Client: How does a nanobody grip a site where acidic side chains, costly to pull out of water, surround a hydrophobic patch and stretches of beta strand? My target is a DUF1488 family protein from Burkholderiaceae.

Target sequence: MIMFDGVIVAAEWFDEKRYGEYRGNGMTPQQAQAWVNAVELTEIFQGISLEKAKEFAYFIARLWDEAIKQNFPDEVTRASVVLEADLGEVFVTIGEFSD

Starting nanobody: EVQLVESGGGLVQPGGSLRLSCAASGRTSNFFTMAWYRQAPGKGRELVAGINILGRPKYADSVKGRFTISRDNAKNTLYLQMNSLRPEDTAVYYCAARIVIERLGSPSTLISISYWGQGTLVTVSS

Predicted complex (target, then binder):
């Protein structure tokens, strides 16, 4: 995890081009943070049940929250699990989508 | 206020094509998911196609290979290209857009809410 443009990003898969596109479309750094950090577990683990994907997402979110607290103790940003049941999708991210 | 306006429906013969559009207004830069649903008379609303924040499409089995969903994030417009239309595709087609509302917790679980358009009628008939 690193600070970029005043927000926490997952350095291992941070796509600066995608981040720039979100900002160019009018997103704030905080909004773009959640979009660029989003990882779809149901795509990574093809065939995983929605319930197991949820369990894994919560596990990852806890690990990310601990890493945020340790490396960025003054930040209020948290990891989040997003459930998109109609599409059968589970995401984990850092940040919030609400404006 | 978020508003979704569908267009492009109409009467078409079997084997024909239509292109549906859904223009979103308001705070549209934050949509997590956009999707097309349809509802035939006397039936429940069903997912036709959806596209997530990563741009990855998903289709109902009944439309795979015939329909193509796409999204123009700069215009916040959702499209559905419908080819090789069948009478079974006759329905009111609805655009849906979802935002994610942050829910406090450890770990945080985000709840989504949907905005719906008014629908556009597609009739496939001889």
């Amino acid at each position: 995890m690193i600070m970029f443009d005043g927000v926490i990003v997952a350095a291992e898969w941070f796509d600066e081009k995608r981040y720039g596109e979100y900002r160019g479309n009018g997103m704030t750094p905080q909004q773009a943070q959640a979009w660029v950090n989003a990882v779809e577990l149901t795509e990574i683990f093809q065939g995983i049940s929605l319930e197991k994907a949820k369990e894994f997402a919560y596990f990852i979110a806890r690990l990310w929250d601990e890493a945020i607290k340790q490396n960025f103790p003054d930040e209020v940003t948290r990891a989040s699990v997003v459930l998109e049941a109609d599409l059968g999708e589970v995401f984990v991210t850092i940040g919030e989508f609400s404006d | 206020e978020v508003q979704l306006v569908e267009s492009g429906g109409g009467l078409v013969q079997p084997g024909g094509s239509l292109r549906l559009s859904c223009a979103a207004s308001g705070r549209t830069s934050n949509f997590f998911t956009m999707a097309w649903y349809r509802q035939a008379p006397g039936k429940g609303r069903e997912l036709v196609a959806g596209i997530n924040i990563l741009g990855r499409p998903k289709y109902a089995d009944s439309v795979k290979g015939r329909f193509t969903i796409s999204r123009d994030n700069a215009k916040n417009t959702l499209y559905l290209q419908m080819n090789s239309l069948r009478p079974e595709d006759t329905a009111v087609y609805y655009c849906a857009a979802r935002i994610v509302i942050e829910r406090l917790g450890s770990p945080s679980t985000l709840i989504s809410i949907s905005y719906w358009g008014q629908g556009t009628l597609v009739t496939v008939s001889s």

Consultant: It has to cover the hydrophobic surface while giving buried polar groups partners. At the start, binder F32 lies against target V82, F91 and F97, binder R27, R56 and R98 form salt bridges, and the CDR3 backbone pairs with target V81. Numbering is sequential along each chain, with no antibody scheme. All structures and outcomes here are computed predictions, plausible but untested by experiment.

Client: Call the best design at any point the parent sequence. What does the first round, E102N+T109L, do?

Consultant: Predicted binding is about the same, so the parent sequence stays. N102 replaces a like-charge approach to target E96 with a hydrogen bond, while L109 still touches target Y58 but loses threonine's hydrogen bond to it. The gain and loss may cancel.

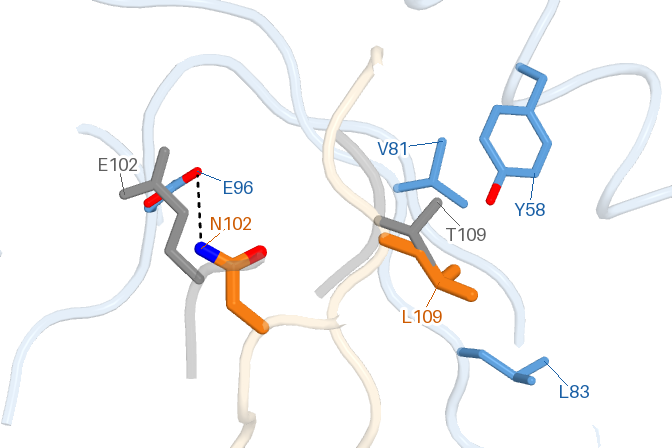
E102N+T109L, with old side chains in gray, new ones in orange, and target Y58, V81, L83 and E96 in blue. Each close-up shows one of several predicted models, with close polar atoms joined by dashes; the text follows the consensus of the predictions, so the two can differ.

Client: What about F31W+R56Y?

Consultant: That is expected to be a weaker binder. F31 only grazes target W35, whereas W31 reaches target F97 and S98. Y56, however, gives up arginine's salt bridges to target E40 and E43. The pose shifts and binder F32 leaves its hydrophobic patch, losses that probably outweigh the tryptophan's contacts.

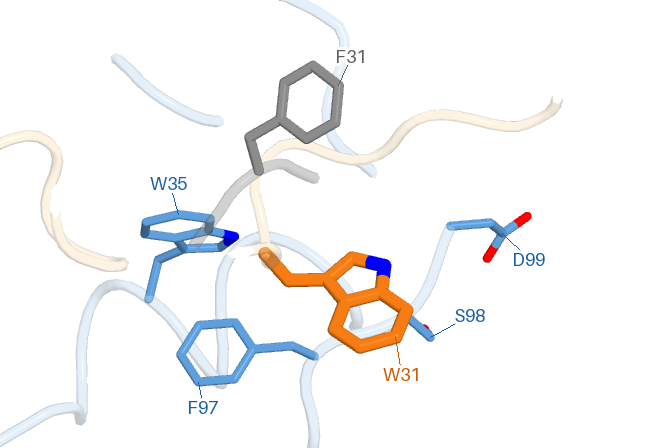
F31W with target W35, F97, S98 and D99.

Client: And N52F+L54I, in CDR2?

Consultant: A weaker binder is expected. In the parent sequence, N52 hydrogen-bonds to target E40 and E89, and L54 rests against target F91. The variant cannot be placed reliably, so its contacts are unknown, although a phenylalanine side chain cannot supply those hydrogen bonds.

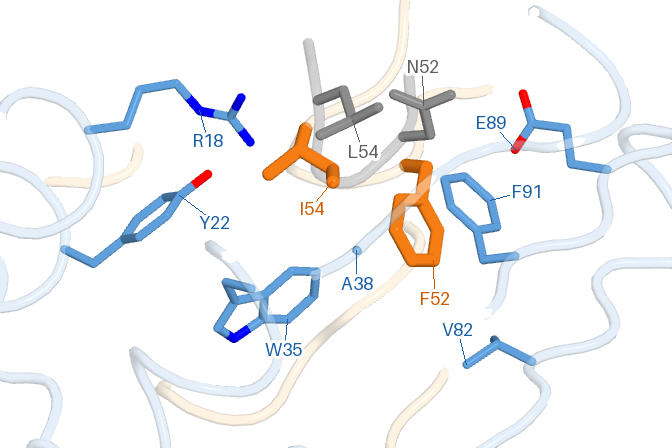
N52F+L54I with target Y22, W35, E89 and F91.

Client: How does G50N+S106G fare?

Consultant: It is expected to bind much as the parent sequence does, and is not kept. N50 meets target L87 and hydrogen-bonds to target E89, but binder N52 loses its own bond to that glutamate, which looks like an even trade. Neither residue at binder position 106 holds a steady contact.

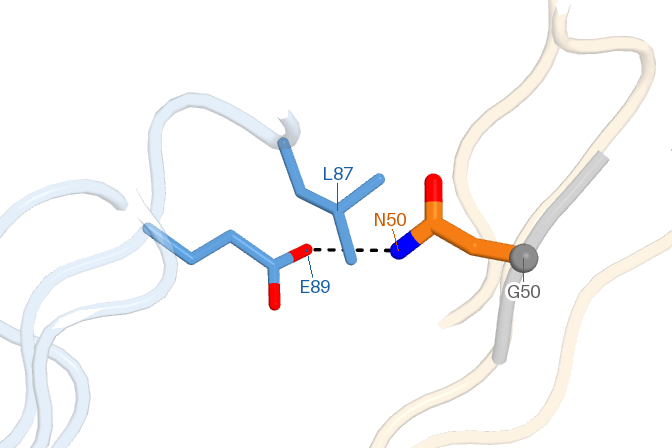
G50N beside target L87 and E89.

Client: What happens with S108R+L110Y, in CDR3?

Consultant: This is expected to be a much stronger binder, and it becomes the parent sequence. Both positions keep their backbone hydrogen bonds to target V81. R108 adds contact with target S80 and a salt bridge to target E96. Y110 covers target S80, V82 and F97 as leucine does, and also hydrogen-bonds to the backbone of that F97. Backbone pairing now extends to target L83 through binder Y110 and S112, suggesting a loop better seated along the strand. The substitutions come together, so neither gets sole credit.

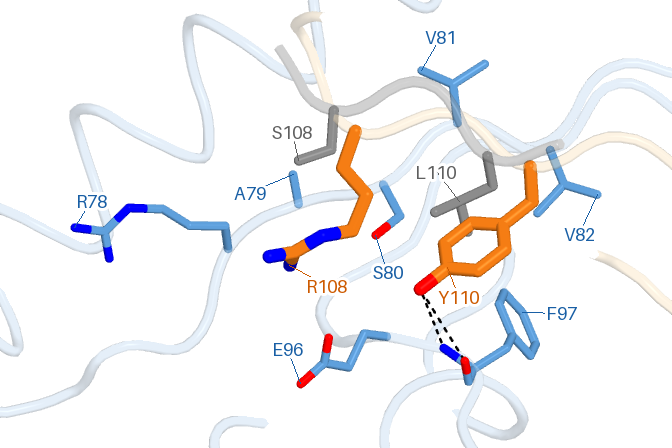
S108R+L110Y with target S80, V81, V82, E96 and F97.

Client: From there, what does I51D+T109L do?

Consultant: The prediction is a far weaker binder. D51 loses isoleucine's faint contact with target L87, and L109 touches target V81 in place of L83. The pose shifts, taking binder F32 off its patch. Position 51 usually faces a nanobody's core, so a charge there may disturb CDR2.

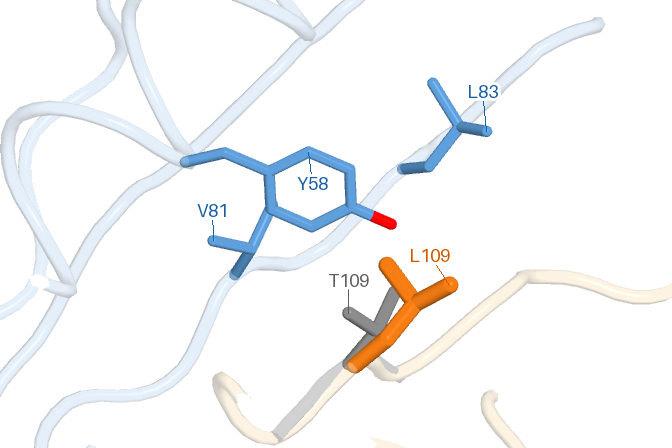
T109L with target Y58, V81 and L83.

Client: And F31I+R103E?

Consultant: It is expected to be a stronger binder and takes over as the parent sequence. The direct contacts do not explain why: I31, like F31, only brushes target W35, and E103 loses arginine's hydrogen bond to target Y58. The benefit may be indirect, as binder F32 gains target W35, while binder R108 reaches target R78 and moves its salt bridge from target E96 to D65.

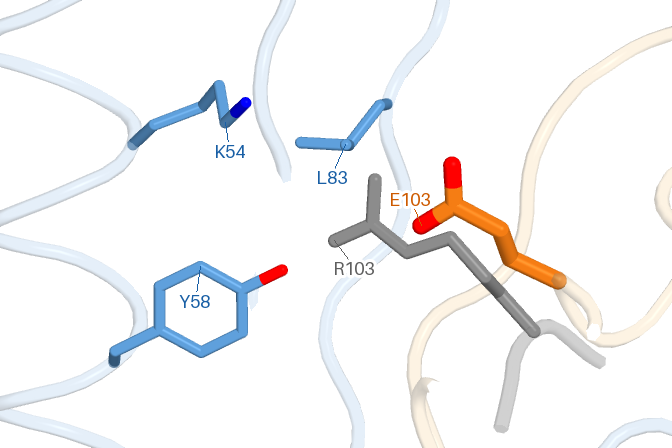
R103E with target K54, Y58 and L83.

Client: What comes of R108E+Y110F?

Consultant: A much weaker binder is expected. Backbone pairing survives, but E108 loses arginine's salt bridge to target D65 and its contacts with target R78, S80 and E96. F110 retains the hydrophobic contacts but has no hydroxyl to bond with the backbone of target F97. Both the reversed charge and the missing hydroxyl could contribute.

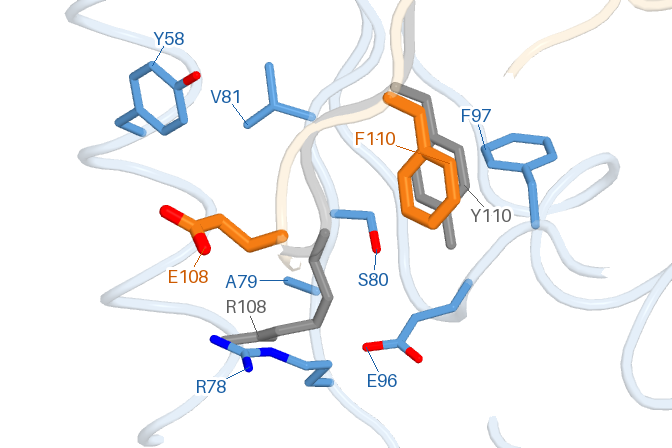
R108E+Y110F with target R78, S80, E96 and F97.

Client: How about N30I+T33R, in CDR1?

Consultant: That pair is expected to make a far weaker binder. Binder position 30 remains at the margin. R33 exchanges threonine's hydrogen bond to target E84 for a salt bridge to target E89. Meanwhile binder N52 loses its bonds to target E40 and E89, and binder Y37 its bond to target D86. The long arginine seems to disrupt an existing polar network.

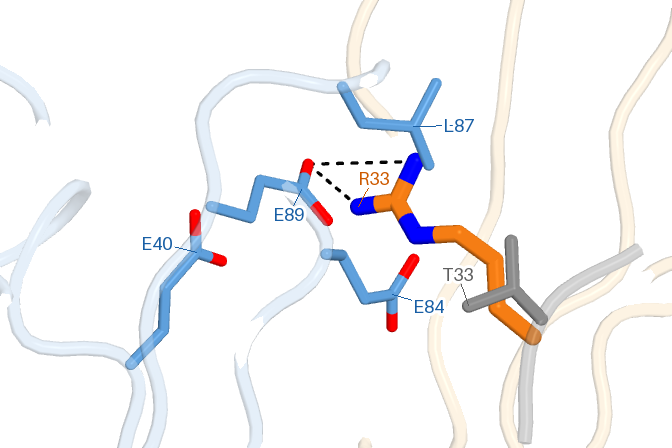
T33R with target E40, E84, L87 and E89.

Client: What does the round with N52I+R98N show?

Consultant: Predicted binding is much weaker. I52 lies against target W35 and F91 but cannot hydrogen-bond to target E40 and E89. N98 still touches target E84, without arginine's salt bridges to target E84 and D86. The added hydrophobic contact apparently cannot repay taking partners from these acids.

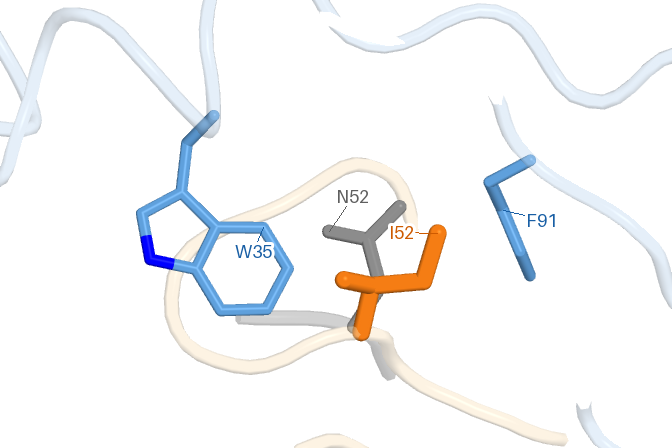
N52I with target W35 and F91, the old binder overlaid on the new pose.

Client: And R108W+I111L?

Consultant: This is expected to be a weaker binder. L111 touches target L83 just as isoleucine does. W108 keeps contact with target R78 and backbone pairing with target V81, but loses the salt bridge to target D65 and the hydrogen bond to the backbone of target A79. Bulk seems a poor replacement for arginine's polar tip.

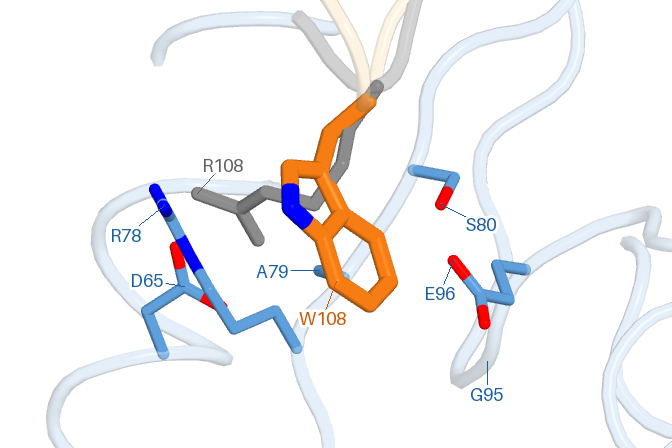
R108W with target D65, R78, A79, S80 and E96.

Client: What about R108M+Y110L?

Consultant: Expect a far weaker binder. M108 turns toward target Y58 and A61, abandoning arginine's side-chain partners. L110 still covers target S80, V82 and F97 but lacks tyrosine's bond to the target backbone. Strand pairing persists, which points to the side chains as the likely cause.

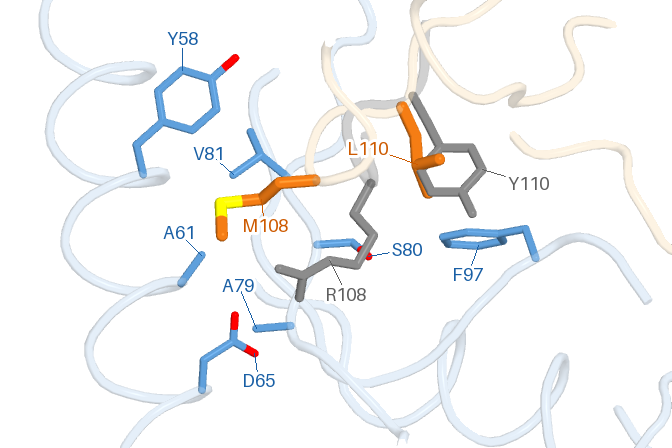
R108M+Y110L with target Y58, A61, D65, S80 and F97.

Client: How does N52R+Y110P come out?

Consultant: It is expected to be a much weaker binder. R52 replaces asparagine's hydrogen bonds with salt bridges to target E40 and E89, but P110 retains only contact with target V82, and its backbone pairing with target V81 and L83 disappears. Proline has no amide hydrogen to donate, so it plausibly breaks the pairing. Binder R98 also loses target D86.

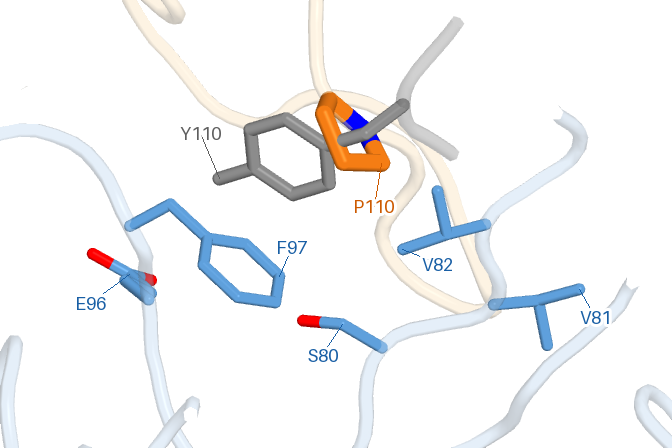
Y110P with target S80, V81, V82 and F97.

Client: What about N30R+I53F?

Consultant: A stronger binder is expected, and this is the new parent sequence. Where N30 hardly reaches the target, R30 touches target M27, hydrogen-bonds to target Q31 and forms a salt bridge with target D99. F53 keeps isoleucine's contact with target W35 and extends to target F91. Longer reach at the polar rim and a ring among aromatics may both help.

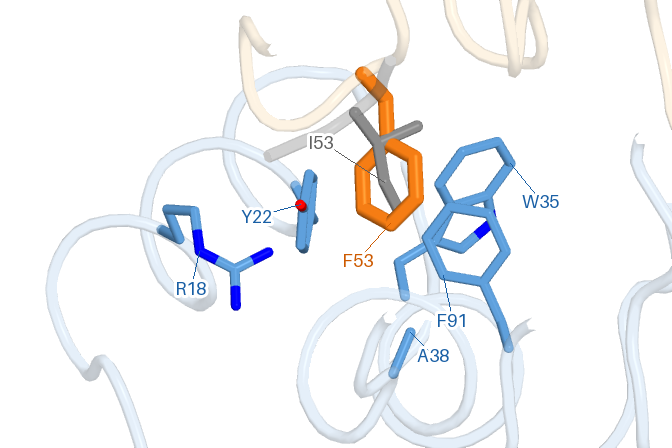
I53F with target R18, Y22, W35, A38 and F91.

Client: And T33S+I111V?

Consultant: No real change in binding is expected, and the parent sequence stands. S33 loosens threonine's contact with target L87, while V111 sits more firmly against target L83 than isoleucine does. Trimming a methyl group at both positions appears to be tolerated.

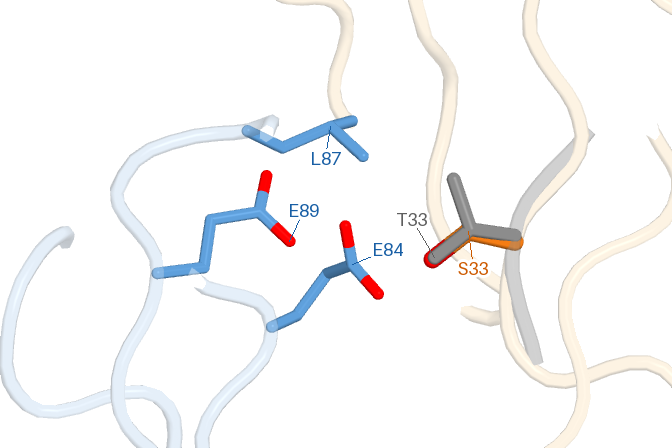
T33S with target E84, L87 and E89.

Client: What does K58R+R98Y do?

Consultant: It is expected to give a weaker binder. Binder R58 keeps lysine's salt bridge to target E89 but not the one to target E40. Binder Y98 touches target E84 and L87 and hydrogen-bonds to target D86, yet cannot form arginine's salt bridges. Reduced charge pairing is a likely cause, though binder R30 also loses target M27 and Q31.

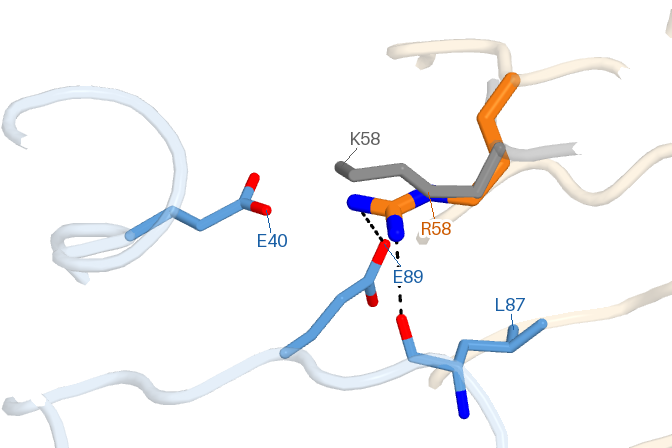
K58R with target E40, L87 and E89.

Client: And R98K+T109N?

Consultant: Predicted binding is about level, so neither substitution is carried forward. K98 preserves the salt bridges to target E84 and D86, while N109 loses threonine's hydrogen bond to target Y58 and its contact with target L83. Beside the asparagine and tyrosine variants, this suggests that positive charge is what counts at binder position 98.

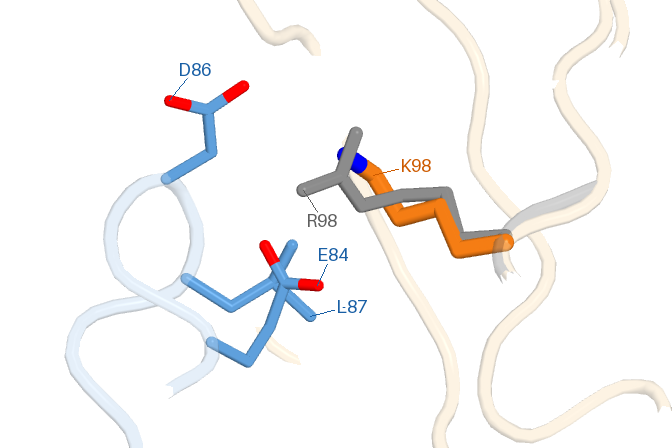
R98K with target E84, D86 and L87.

Client: How does V100W+S112Y fare?

Consultant: A far weaker binder is expected. W100 extends valine's contact with target F97 to target W35 and S98. Y112 lies along target V82, L83 and E84 but loses serine's hydrogen bond to that glutamate. Binder R30 also loses target M27 and Q31. The large rings may crowd the interface, but the contacts do not fully explain the size of the drop.

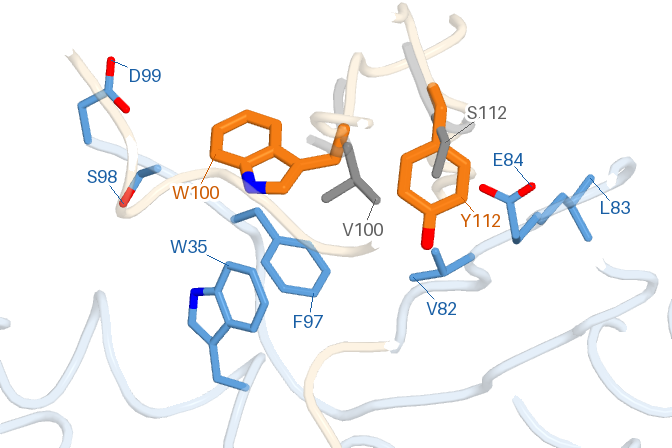
V100W+S112Y with target W35, V82, L83, E84 and F97.

Client: What about R108G+S112D?

Consultant: That is expected to be a weaker binder. G108 keeps the backbone bond to target V81 but has no side chain to lay against target R78 and S80. D112 replaces a hydrogen bond to target E84 with a nearby negative charge, which probably repels it.

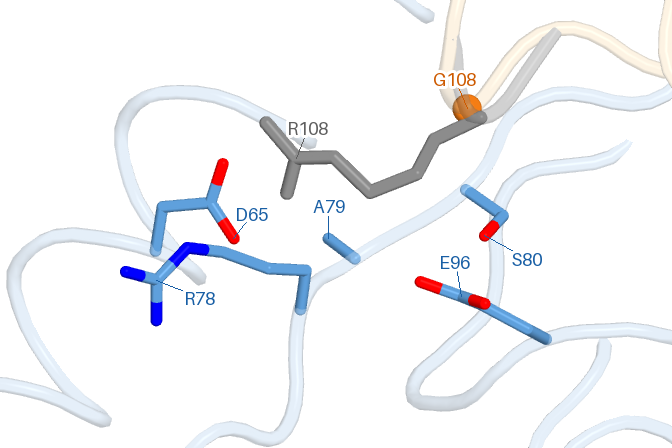
R108G with target D65, R78, S80 and E96.

Client: Which design is best overall?

Consultant: The one carrying N30R+F31I+I53F+R103E+S108R+L110Y. It is expected to be a much stronger binder than the starting nanobody, and its interface is modelled with confidence.

Final sequence: EVQLVESGGGLVQPGGSLRLSCAASGRTSRIFTMAWYRQAPGKGRELVAGINFLGRPKYADSVKGRFTISRDNAKNTLYLQMNSLRPEDTAVYYCAARIVIEELGSPRTYISISYWGQGTLVTVSS

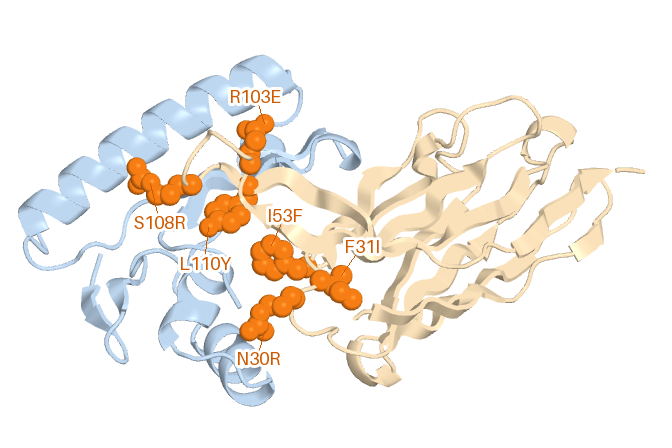
The whole final complex, with the target in pale blue, the binder in pale orange and side chains that differ from the start as orange spheres.

Client: So what does this target want from a binder?

Consultant: The predictions favor a CDR3 that pairs its backbone with target V81 and L83. There, binder R108 offers a long, positive side chain, and binder Y110 offers a ring for target V82 and F97 with a hydroxyl for the target backbone. They also favor aromatic binder residues, F32 and F53, over target W35 and F91.

Around that center, the favored designs give the target's acids partners. Binder N52, R56 and K58 serve the region of target E40 and E89, arginine or lysine at binder position 98 serves target E84 and D86, and binder R27 and R30 serve target D99.

Because substitutions come in pairs, each single preference is an inference. With that caution, the predictions argue against proline in the pairing strand, acids at binder positions 51, 108 and 112, bulky residues at 33, 100 and 112, and trading the acids' partners for uncharged or hydrophobic side chains. They favor new contacts that leave the backbone pairing, aromatic cover and polar network in place.